# Side-chain replacements in a nanobody directed at a Pedobacter single-stranded DNA-binding protein

A phenylalanine projects from a strand of the target, the single-stranded DNA-binding protein of Pedobacter, and the starting nanobody surrounds its ring with side chains from CDR1, CDR2 and the framework. All structures and binding effects described here are computed, and none is measured in a laboratory.

Target sequence: MERVKNSVRLTGYAGADPVIVHFASEKKLARLSLGVHEFYKNSLGEAVDQTQWFQLIFWNQKVELVEGVVKKGSALRVEGKLSVQSFTDKNGEQRYLTEIVVNELEMVDKYQL

Starting nanobody: QVKLQESGGGLVQPGESLTLSCAVSVRNFDLYIMGWYRQAPGKQREMVASIFKDGDASYLDSVKGRFTVSRDNTKNTVKLQMNSLKPEDTAIYYCNALQFLFGGVERYWGQGTQVTVSS

Backbone model:
Amino acid sequence: MERVKNSVRLTGYAGADPVIVHFASEKKLARLSLGVHEFYKNSLGEAVDQTQWFQLIFWNQKVELVEGVVKKGSALRVEGKLSVQSFTDKNGEQRYLTEIVVNELEMVDKYQL
Amino acid sequence: QVKLQESGGGLVQPGESLTLSCAVSVRNFDLYIMGWYRQAPGKQREMVASIFKDGDASYLDSVKGRFTVSRDNTKNTVKLQMNSLKPEDTAIYYCNALQFLFGGVERYWGQGTQVTVSS
């Protein structure tokens, strides 16, 4: 049995159309925002309905999972790994962005959201 | 505003080498996917090489093994090492910076530097 160190599975909806860029050779990249609804009761017993937003990254042949198929509002289930990217912002300060590098994606029935 | 300045072009003989450099004036350089494009007279501009923040790179098939792209995220520079140059590599070479935005991309271009390989 292989040891799992970094895996995530999410079900949600696309917040916008995928952004896709093709590079030289067969290199390509797609980015997609995935909204995941959460329902829970807080410490006061009140129902909370909120959306968590995740940035999905598709490399190379994985771009085919979204290109021409996924659009704003598409209901999706994804499996991938977390990737923490550091960057320098406009003010010169170090910032961090967590992205999900997608391994698998399937279209789902909107009732599964 | 993103400004890109290429340098290092020139006239060389077949088989010789050149190093192109691109200086990029931004604070958030490591967010950009950098690339080199070229345009020969009468032809469309084509992507020659691209390089990501982590140094992963892709190349036009006809330059693989001869050209190497690199970046220095601390000096905000991108370089293209061009070895074993051929007459068909003659073109104006452009540095390009690409930034992903919500719902799209933005691209920024330098003014280009001429590379001429004598036939």

Residues are numbered sequentially along each chain, without an antibody numbering scheme. The phenylalanine is target Phe23. Nearby, the nanobody's CDR3 covers a hydrophobic patch formed by target Val19, Val21 and Leu29, while CDR1 also reaches a separate strand and loop running from target Phe87 to Asn91. Each candidate is made from the current lead, initially the starting nanobody, and is compared with it. All replacements are in the binder.

## 1. Ile33 to Tyr

In our computational screen, Ile33 to Tyr is predicted to weaken binding greatly. This CDR1 isoleucine rests against target Phe23, whereas the tyrosine candidate cannot be placed reliably on the target. The space beside the target ring may be too small for a second aromatic group. Ile33 is retained.

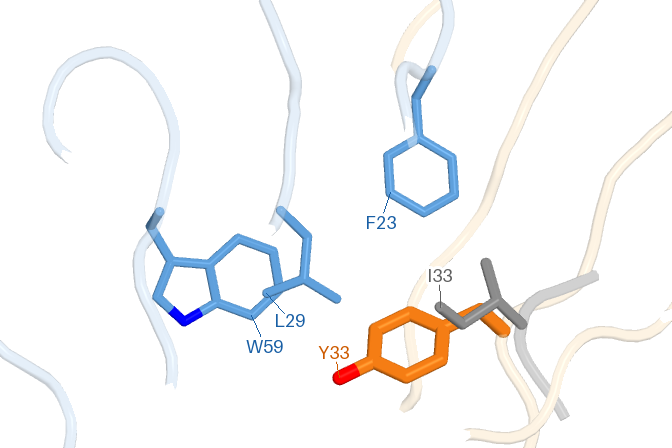
Ile33 to Tyr, with the old side chain in gray, the new one in orange, and target Phe23, Leu29 and Trp59 in blue. The close-ups each come from a single predicted structure, whose polar contacts are dashed; the text follows the consensus of the predictions, so the two can differ.

## 2. Asp30 to Glu

The modeled complex suggests that Asp30 to Glu loosens binding considerably. In CDR1, Asp30 lies against target Phe87 and hydrogen bonds to the backbone of target Thr88. The glutamate candidate has no dependable binding geometry. Because the charge is conserved, a likely explanation is that the extra methylene carries the carboxylate past its partner. Asp30 stays.

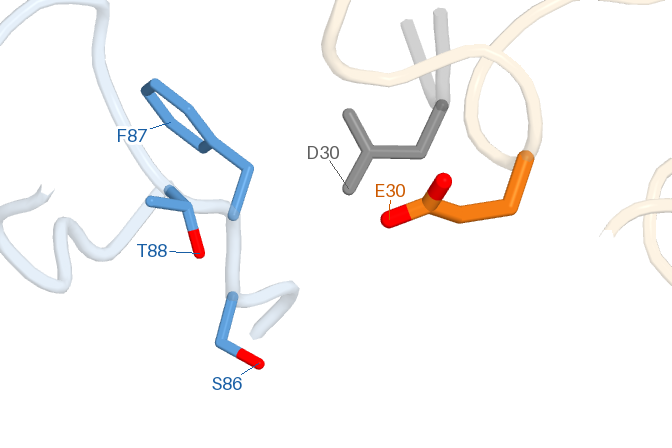
Asp30 to Glu beside target Ser86, Phe87 and Thr88.

## 3. Lys53 to Tyr

Lys53 to Tyr, applied to CDR2, is expected to yield a binder roughly equivalent to the current lead. The lysine hydrogen bonds to the backbone of target Ser86, while the tyrosine only grazes target Arg31 and Gln85. Elsewhere, binder Tyr59 gains a backbone hydrogen bond to target Ser25, and binder Asp30 loses its bond to the target Thr88 backbone. These changes may offset one another, and the replacement is not adopted.

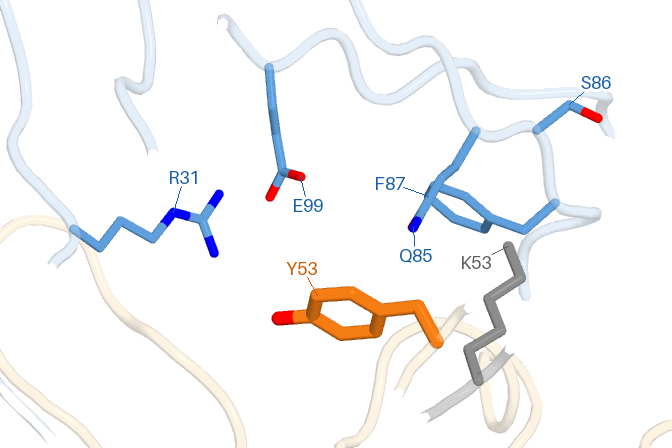
Lys53 to Tyr with target Arg31, Gln85, Ser86, Phe87 and Glu99.

## 4. Leu101 to Tyr

For Leu101 to Tyr, predicted binding deteriorates relative to the current lead. This CDR3 leucine makes only marginal contact with target Val19, and the candidate's placement is uncertain. So slight an original contact does not explain the result. Leu101 is kept.

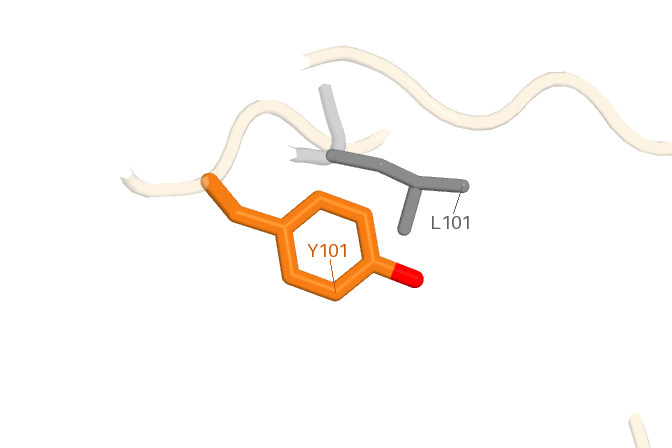
Leu101 to Tyr, with no target residue near enough to be drawn.

## 5. Ser50 to Asn

Ser50 to Asn is computed to weaken binding. The small CDR2 serine sits against target Phe23, and with asparagine no well-defined complex emerges. A larger polar amide may be difficult to accommodate against the ring, where it could lose water without finding a hydrogen-bond partner. Ser50 remains.

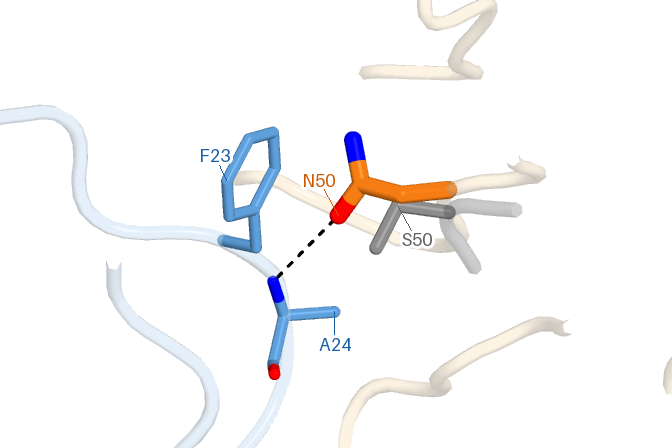
Ser50 to Asn next to target Phe23 and Ala24.

## 6. Phe52 to Gln and Val105 to Phe

Modeling suggests that Phe52 to Gln, combined with Val105 to Phe, loosens binding sharply. In CDR2, Phe52 nestles among target Phe23, Lys27 and Trp59, while Val105 in CDR3 skims target Val19 and Val21. Contacts for the new side chains cannot be assigned with confidence. Loss of aromatic packing is a plausible cause, but added bulk at position 105 could also contribute. Neither replacement is kept.

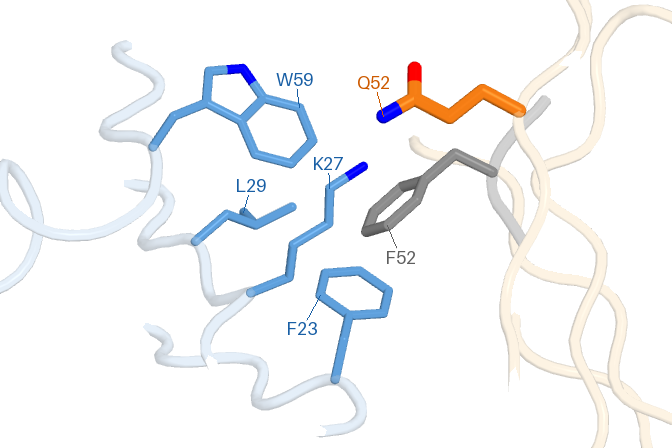
Phe52 to Gln among target Phe23, Lys27, Leu29 and Trp59.

## 7. Ile33 to Leu and Phe52 to Leu

Applied together, Ile33 to Leu and Phe52 to Leu are predicted to yield a much looser binder. Both original residues touch target Phe23, and the candidate finds no reliable orientation. Since both positions remain hydrophobic, side-chain shape appears to matter here, although this candidate cannot apportion the loss between them. The current lead stands.

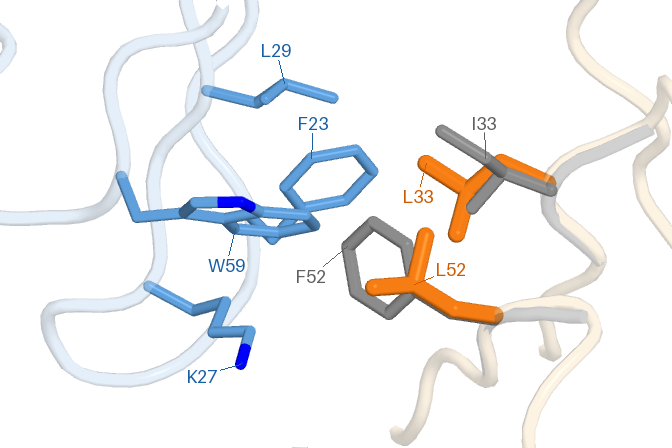
Ile33 to Leu and Phe52 to Leu, superimposed on the earlier design's pose, with target Phe23, Lys27, Leu29 and Trp59.

## 8. Gly103 to Leu

With Gly103 to Leu, predicted binding improves relative to the current lead. The CDR3 glycine brushes target Val19, and the leucine extends that light contact to target Ala16. Such faint contacts do not fully explain the gain. Leucine may cover a little nonpolar surface or restrict a loop that glycine leaves flexible. This candidate becomes the current lead.

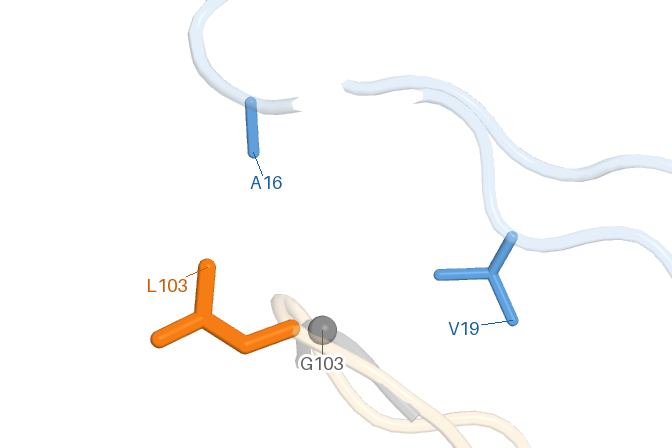
Gly103 to Leu near target Ala16 and Val19.

## 9. Leu98 to Phe

In our screen, Leu98 to Phe is predicted to weaken binding severely. Leu98, early in CDR3, presses on target Val21, and the phenylalanine candidate has no trustworthy fit to the target. A broad, rigid ring probably crowds a space that leucine already fills. Leu98 is retained.

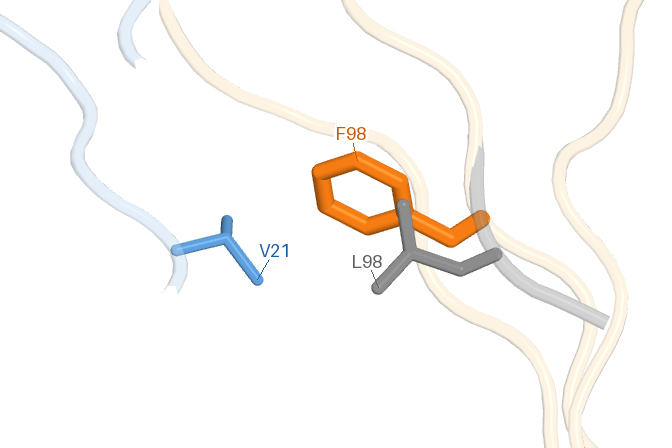
Leu98 to Phe beside target Val21.

## 10. Leu31 to Ile

The modeled complex suggests that Leu31 to Ile tightens binding. Either side chain at this CDR1 position lies against target Phe87. The difference appears at neighboring binder Asp30, which gains packing and a further hydrogen bond with target Thr88. Isoleucine branches closer to the backbone and may settle the loop so that the aspartate is better placed. Ile31 joins Leu103 in the current lead.

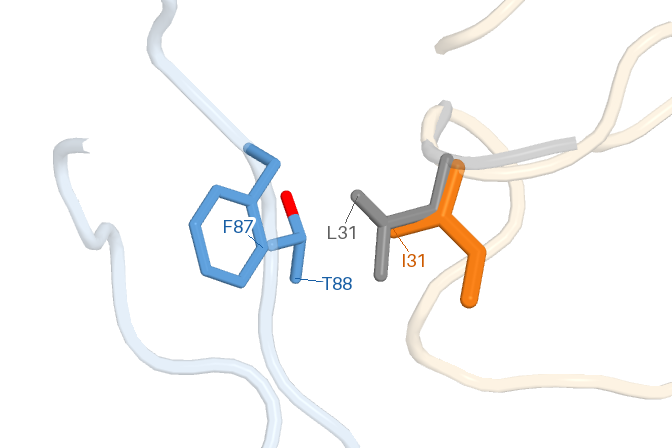
Leu31 to Ile with target Phe87 and Thr88.

## 11. Leu103 to Gly

Leu103 to Gly, which restores the original CDR3 residue, is expected to yield a looser binder. The glancing contact with target Ala16 disappears, leaving only that with target Val19. The result agrees with candidate 8 and indicates that the leucine's predicted benefit persists alongside binder Ile31, whether it arises from surface coverage or loop restraint. Leu103 stays.

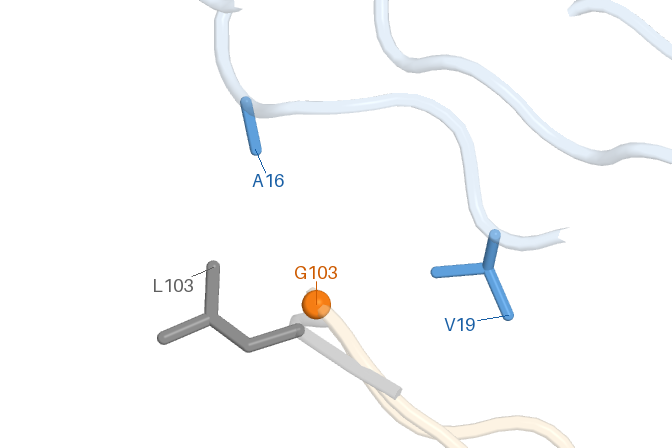
Leu103 to Gly near target Ala16 and Val19.

## 12. Arg27 to Tyr

For Arg27 to Tyr, computed binding deteriorates. In the current lead, this CDR1 arginine lies along target Lys90 and Asn91 and hydrogen bonds to the latter's backbone. Tyrosine contacts target Asp89 and Lys90 without that bond. Binder Asn28 also loses contact with those same residues, and binder Asp30 with target Phe87. This disturbance of CDR1 seems to outweigh a new contact between binder Phe102 and target Gln55. Arg27 is kept.

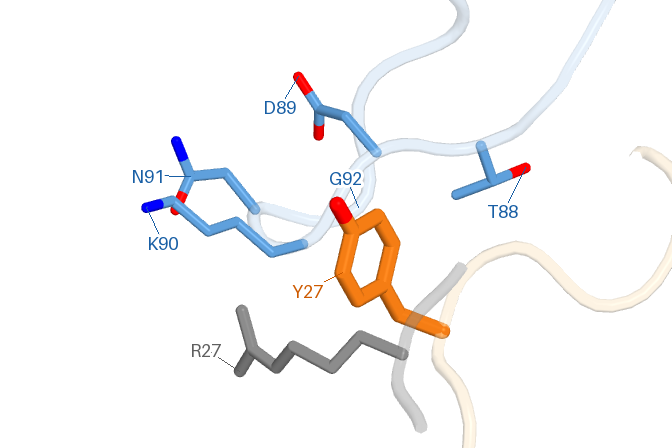
Arg27 to Tyr beside the target segment from Thr88 to Gly92.

## 13. Leu101 to Ile and Gly104 to Ser

Leu101 to Ile, together with Gly104 to Ser, is predicted to weaken binding. Both original CDR3 residues lightly touch target Val19, and neither new residue holds a persistent contact. Farther away, binder Asn28 parts from target Asp89 and Lys90, and framework Lys64 loses its hydrogen bond to target Ser25. The nanobody may sit differently as a whole, but neither replacement can be singled out. Both are set aside.

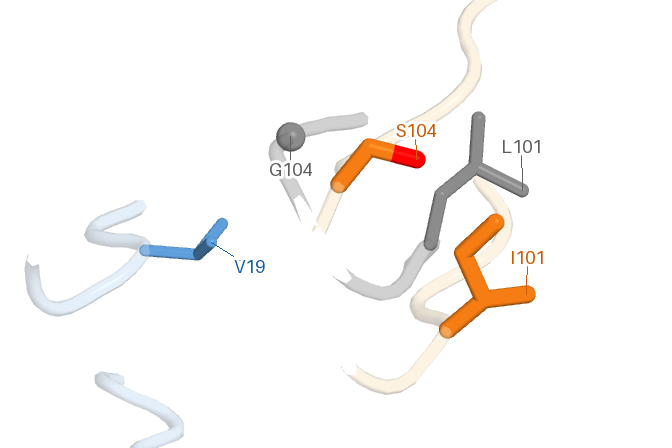
Leu101 to Ile and Gly104 to Ser with target Val19.

## 14. Arg27 to Lys

The modeled complex suggests that Arg27 to Lys leaves binding about the same. The new CDR1 lysine keeps contact with target Lys90 but gives up the packing and backbone hydrogen bond at target Asn91. That bond therefore appears dispensable. Comparison with tyrosine suggests that a flexible, positively charged side chain suits this position, perhaps because it leaves neighboring contacts intact. The current lead keeps arginine.

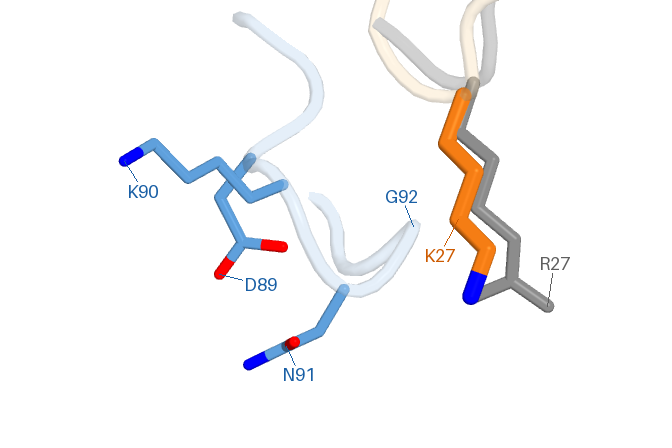
Arg27 to Lys with target Asp89, Lys90, Asn91 and Gly92.

## 15. Phe52 to Leu

Phe52 to Leu, applied alone, is predicted to yield a far looser binder. Leucine still reaches target Trp59 but loses the ring's contacts with target Phe23 and Lys27. Binder Asp30 also loses packing and a hydrogen bond at target Thr88. New contacts from binder Leu103 to target Ala16 and binder Val105 to target Val19 evidently do not compensate. The smaller side chain seems unable to span this part of the site, and Phe52 remains.

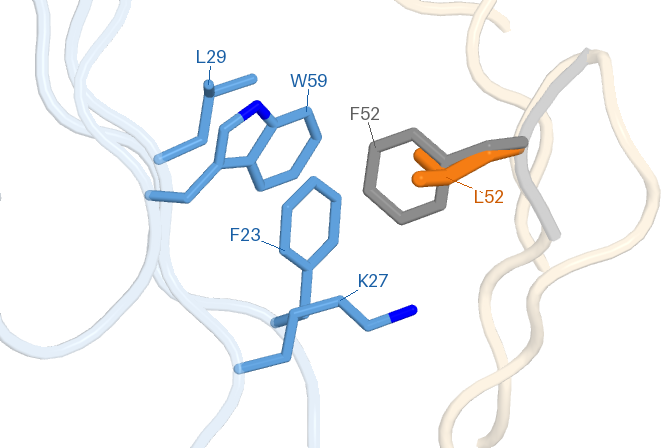
Phe52 to Leu among target Phe23, Lys27, Leu29 and Trp59.

## 16. Ile33 to Ala

With Ile33 to Ala, predicted binding deteriorates greatly. Alanine removes most of the side chain that meets target Phe23, and the resulting complex is too uncertain to inspect. Since the larger tyrosine also fares poorly, this CDR1 position appears to need a closely matched nonpolar volume. Ile33 is retained.

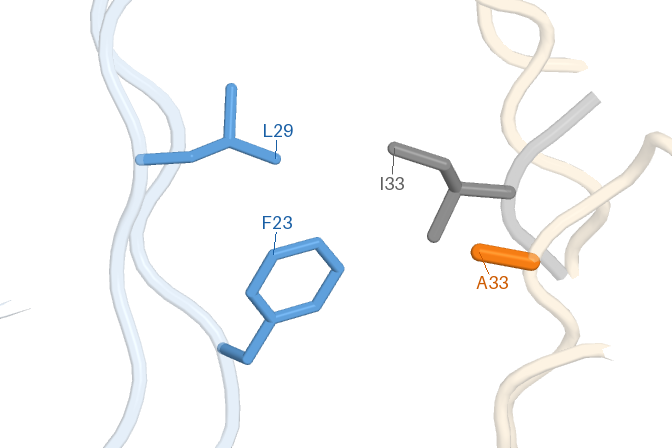
Ile33 to Ala beside target Phe23 and Leu29.

## 17. Gly104 to Ser and Val105 to Leu

In our screen, Gly104 to Ser with Val105 to Leu is predicted to strengthen binding. Ser104 has no lasting target contact, whereas Leu105 settles onto target Val19 and Val21, which valine only skims. Also in CDR3, Phe100 gains contact with target Ala30 and a backbone hydrogen bond to target Arg31, and binder Leu101 meets target Phe87. Leucine's longer reach may help seat the loop, but neither replacement is tested alone, so the credit belongs to the pair. Both enter the current lead.

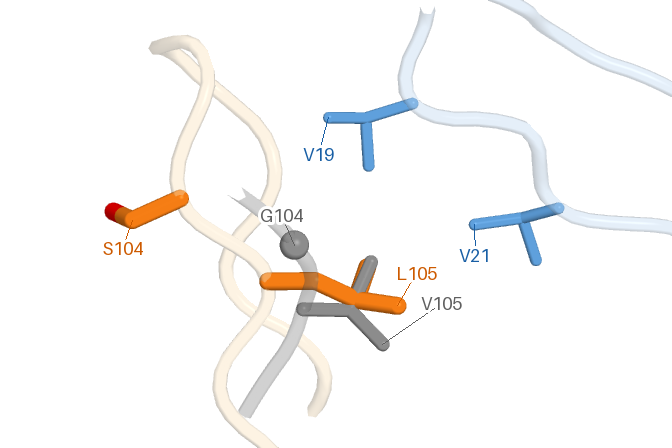
Gly104 to Ser and Val105 to Leu with target Val19 and Val21.

## 18. Phe52 to Tyr

Modeling suggests that Phe52 to Tyr loosens binding drastically. The phenylalanine fits among target Phe23, Lys27 and Trp59, while the tyrosine candidate adopts no convincing arrangement. The only addition is a hydroxyl, which may clash or become buried without a partner. Phe52 is kept.

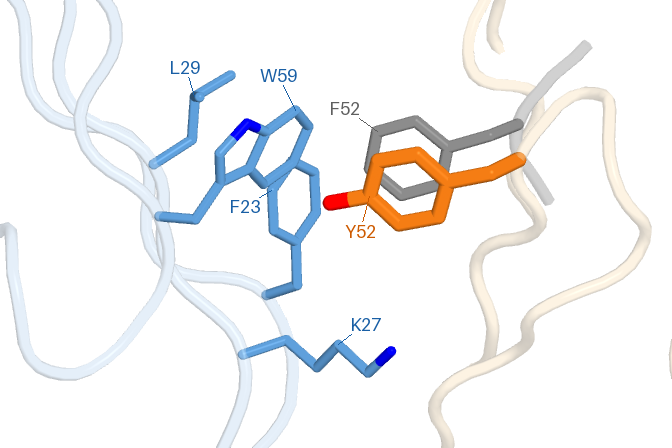
Phe52 to Tyr among target Phe23, Lys27, Leu29 and Trp59.

## The resulting design

Candidate 17 is the best overall, carrying Leu31 to Ile, Gly103 to Leu, Gly104 to Ser and Val105 to Leu. It is predicted to bind far better than the starting nanobody, with moderate confidence in the modeled interface.

Final sequence: QVKLQESGGGLVQPGESLTLSCAVSVRNFDIYIMGWYRQAPGKQREMVASIFKDGDASYLDSVKGRFTVSRDNTKNTVKLQMNSLKPEDTAIYYCNALQFLFLSLERYWGQGTQVTVSS

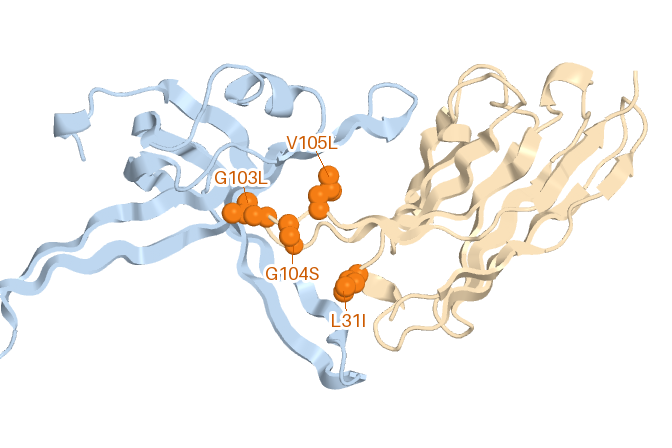
The whole final complex, with the target in pale blue, the binder in pale orange and side chains that differ from the start as orange spheres.

## What the predictions favor against this target

Around target Phe23, the predictions favor a precise fit: isoleucine at binder position 33, a small serine at 50 and phenylalanine at 52. Enlarging or trimming position 33, placing asparagine at 50, and either removing or hydroxylating the ring at 52 are all disfavored. Binder Met47 also touches this target ring, and binder Asp56 forms a salt bridge with target Lys27, though neither is varied.

Along the target strand bearing Phe87 and Thr88, the preferred CDR1 residues are a short aspartate at 30 and isoleucine at 31. Glutamate at 30 is costly despite its matching charge. The polar margins allow more freedom, since binder position 53 tolerates tyrosine and position 27 accepts arginine or lysine, although not tyrosine.

Over target Val19 and Val21, the favored design presents Leu98, Phe100 and Leu105, the last introduced together with Ser104. Leucine is preferred to glycine at binder position 103 and to the aromatic residues tried at 98 and 101. The partners of the CDR3 tip vary between models: binder Phe102 begins on target Ala16 and Ser33 and ends on target Phe87 and Leu97, while binder Leu103 ends on target Arg31 and Leu32. Overall, the predictions favor preserving the close packing around target Phe23, refining the surrounding loops with aliphatic side chains, and avoiding extra bulk where the fit is already snug.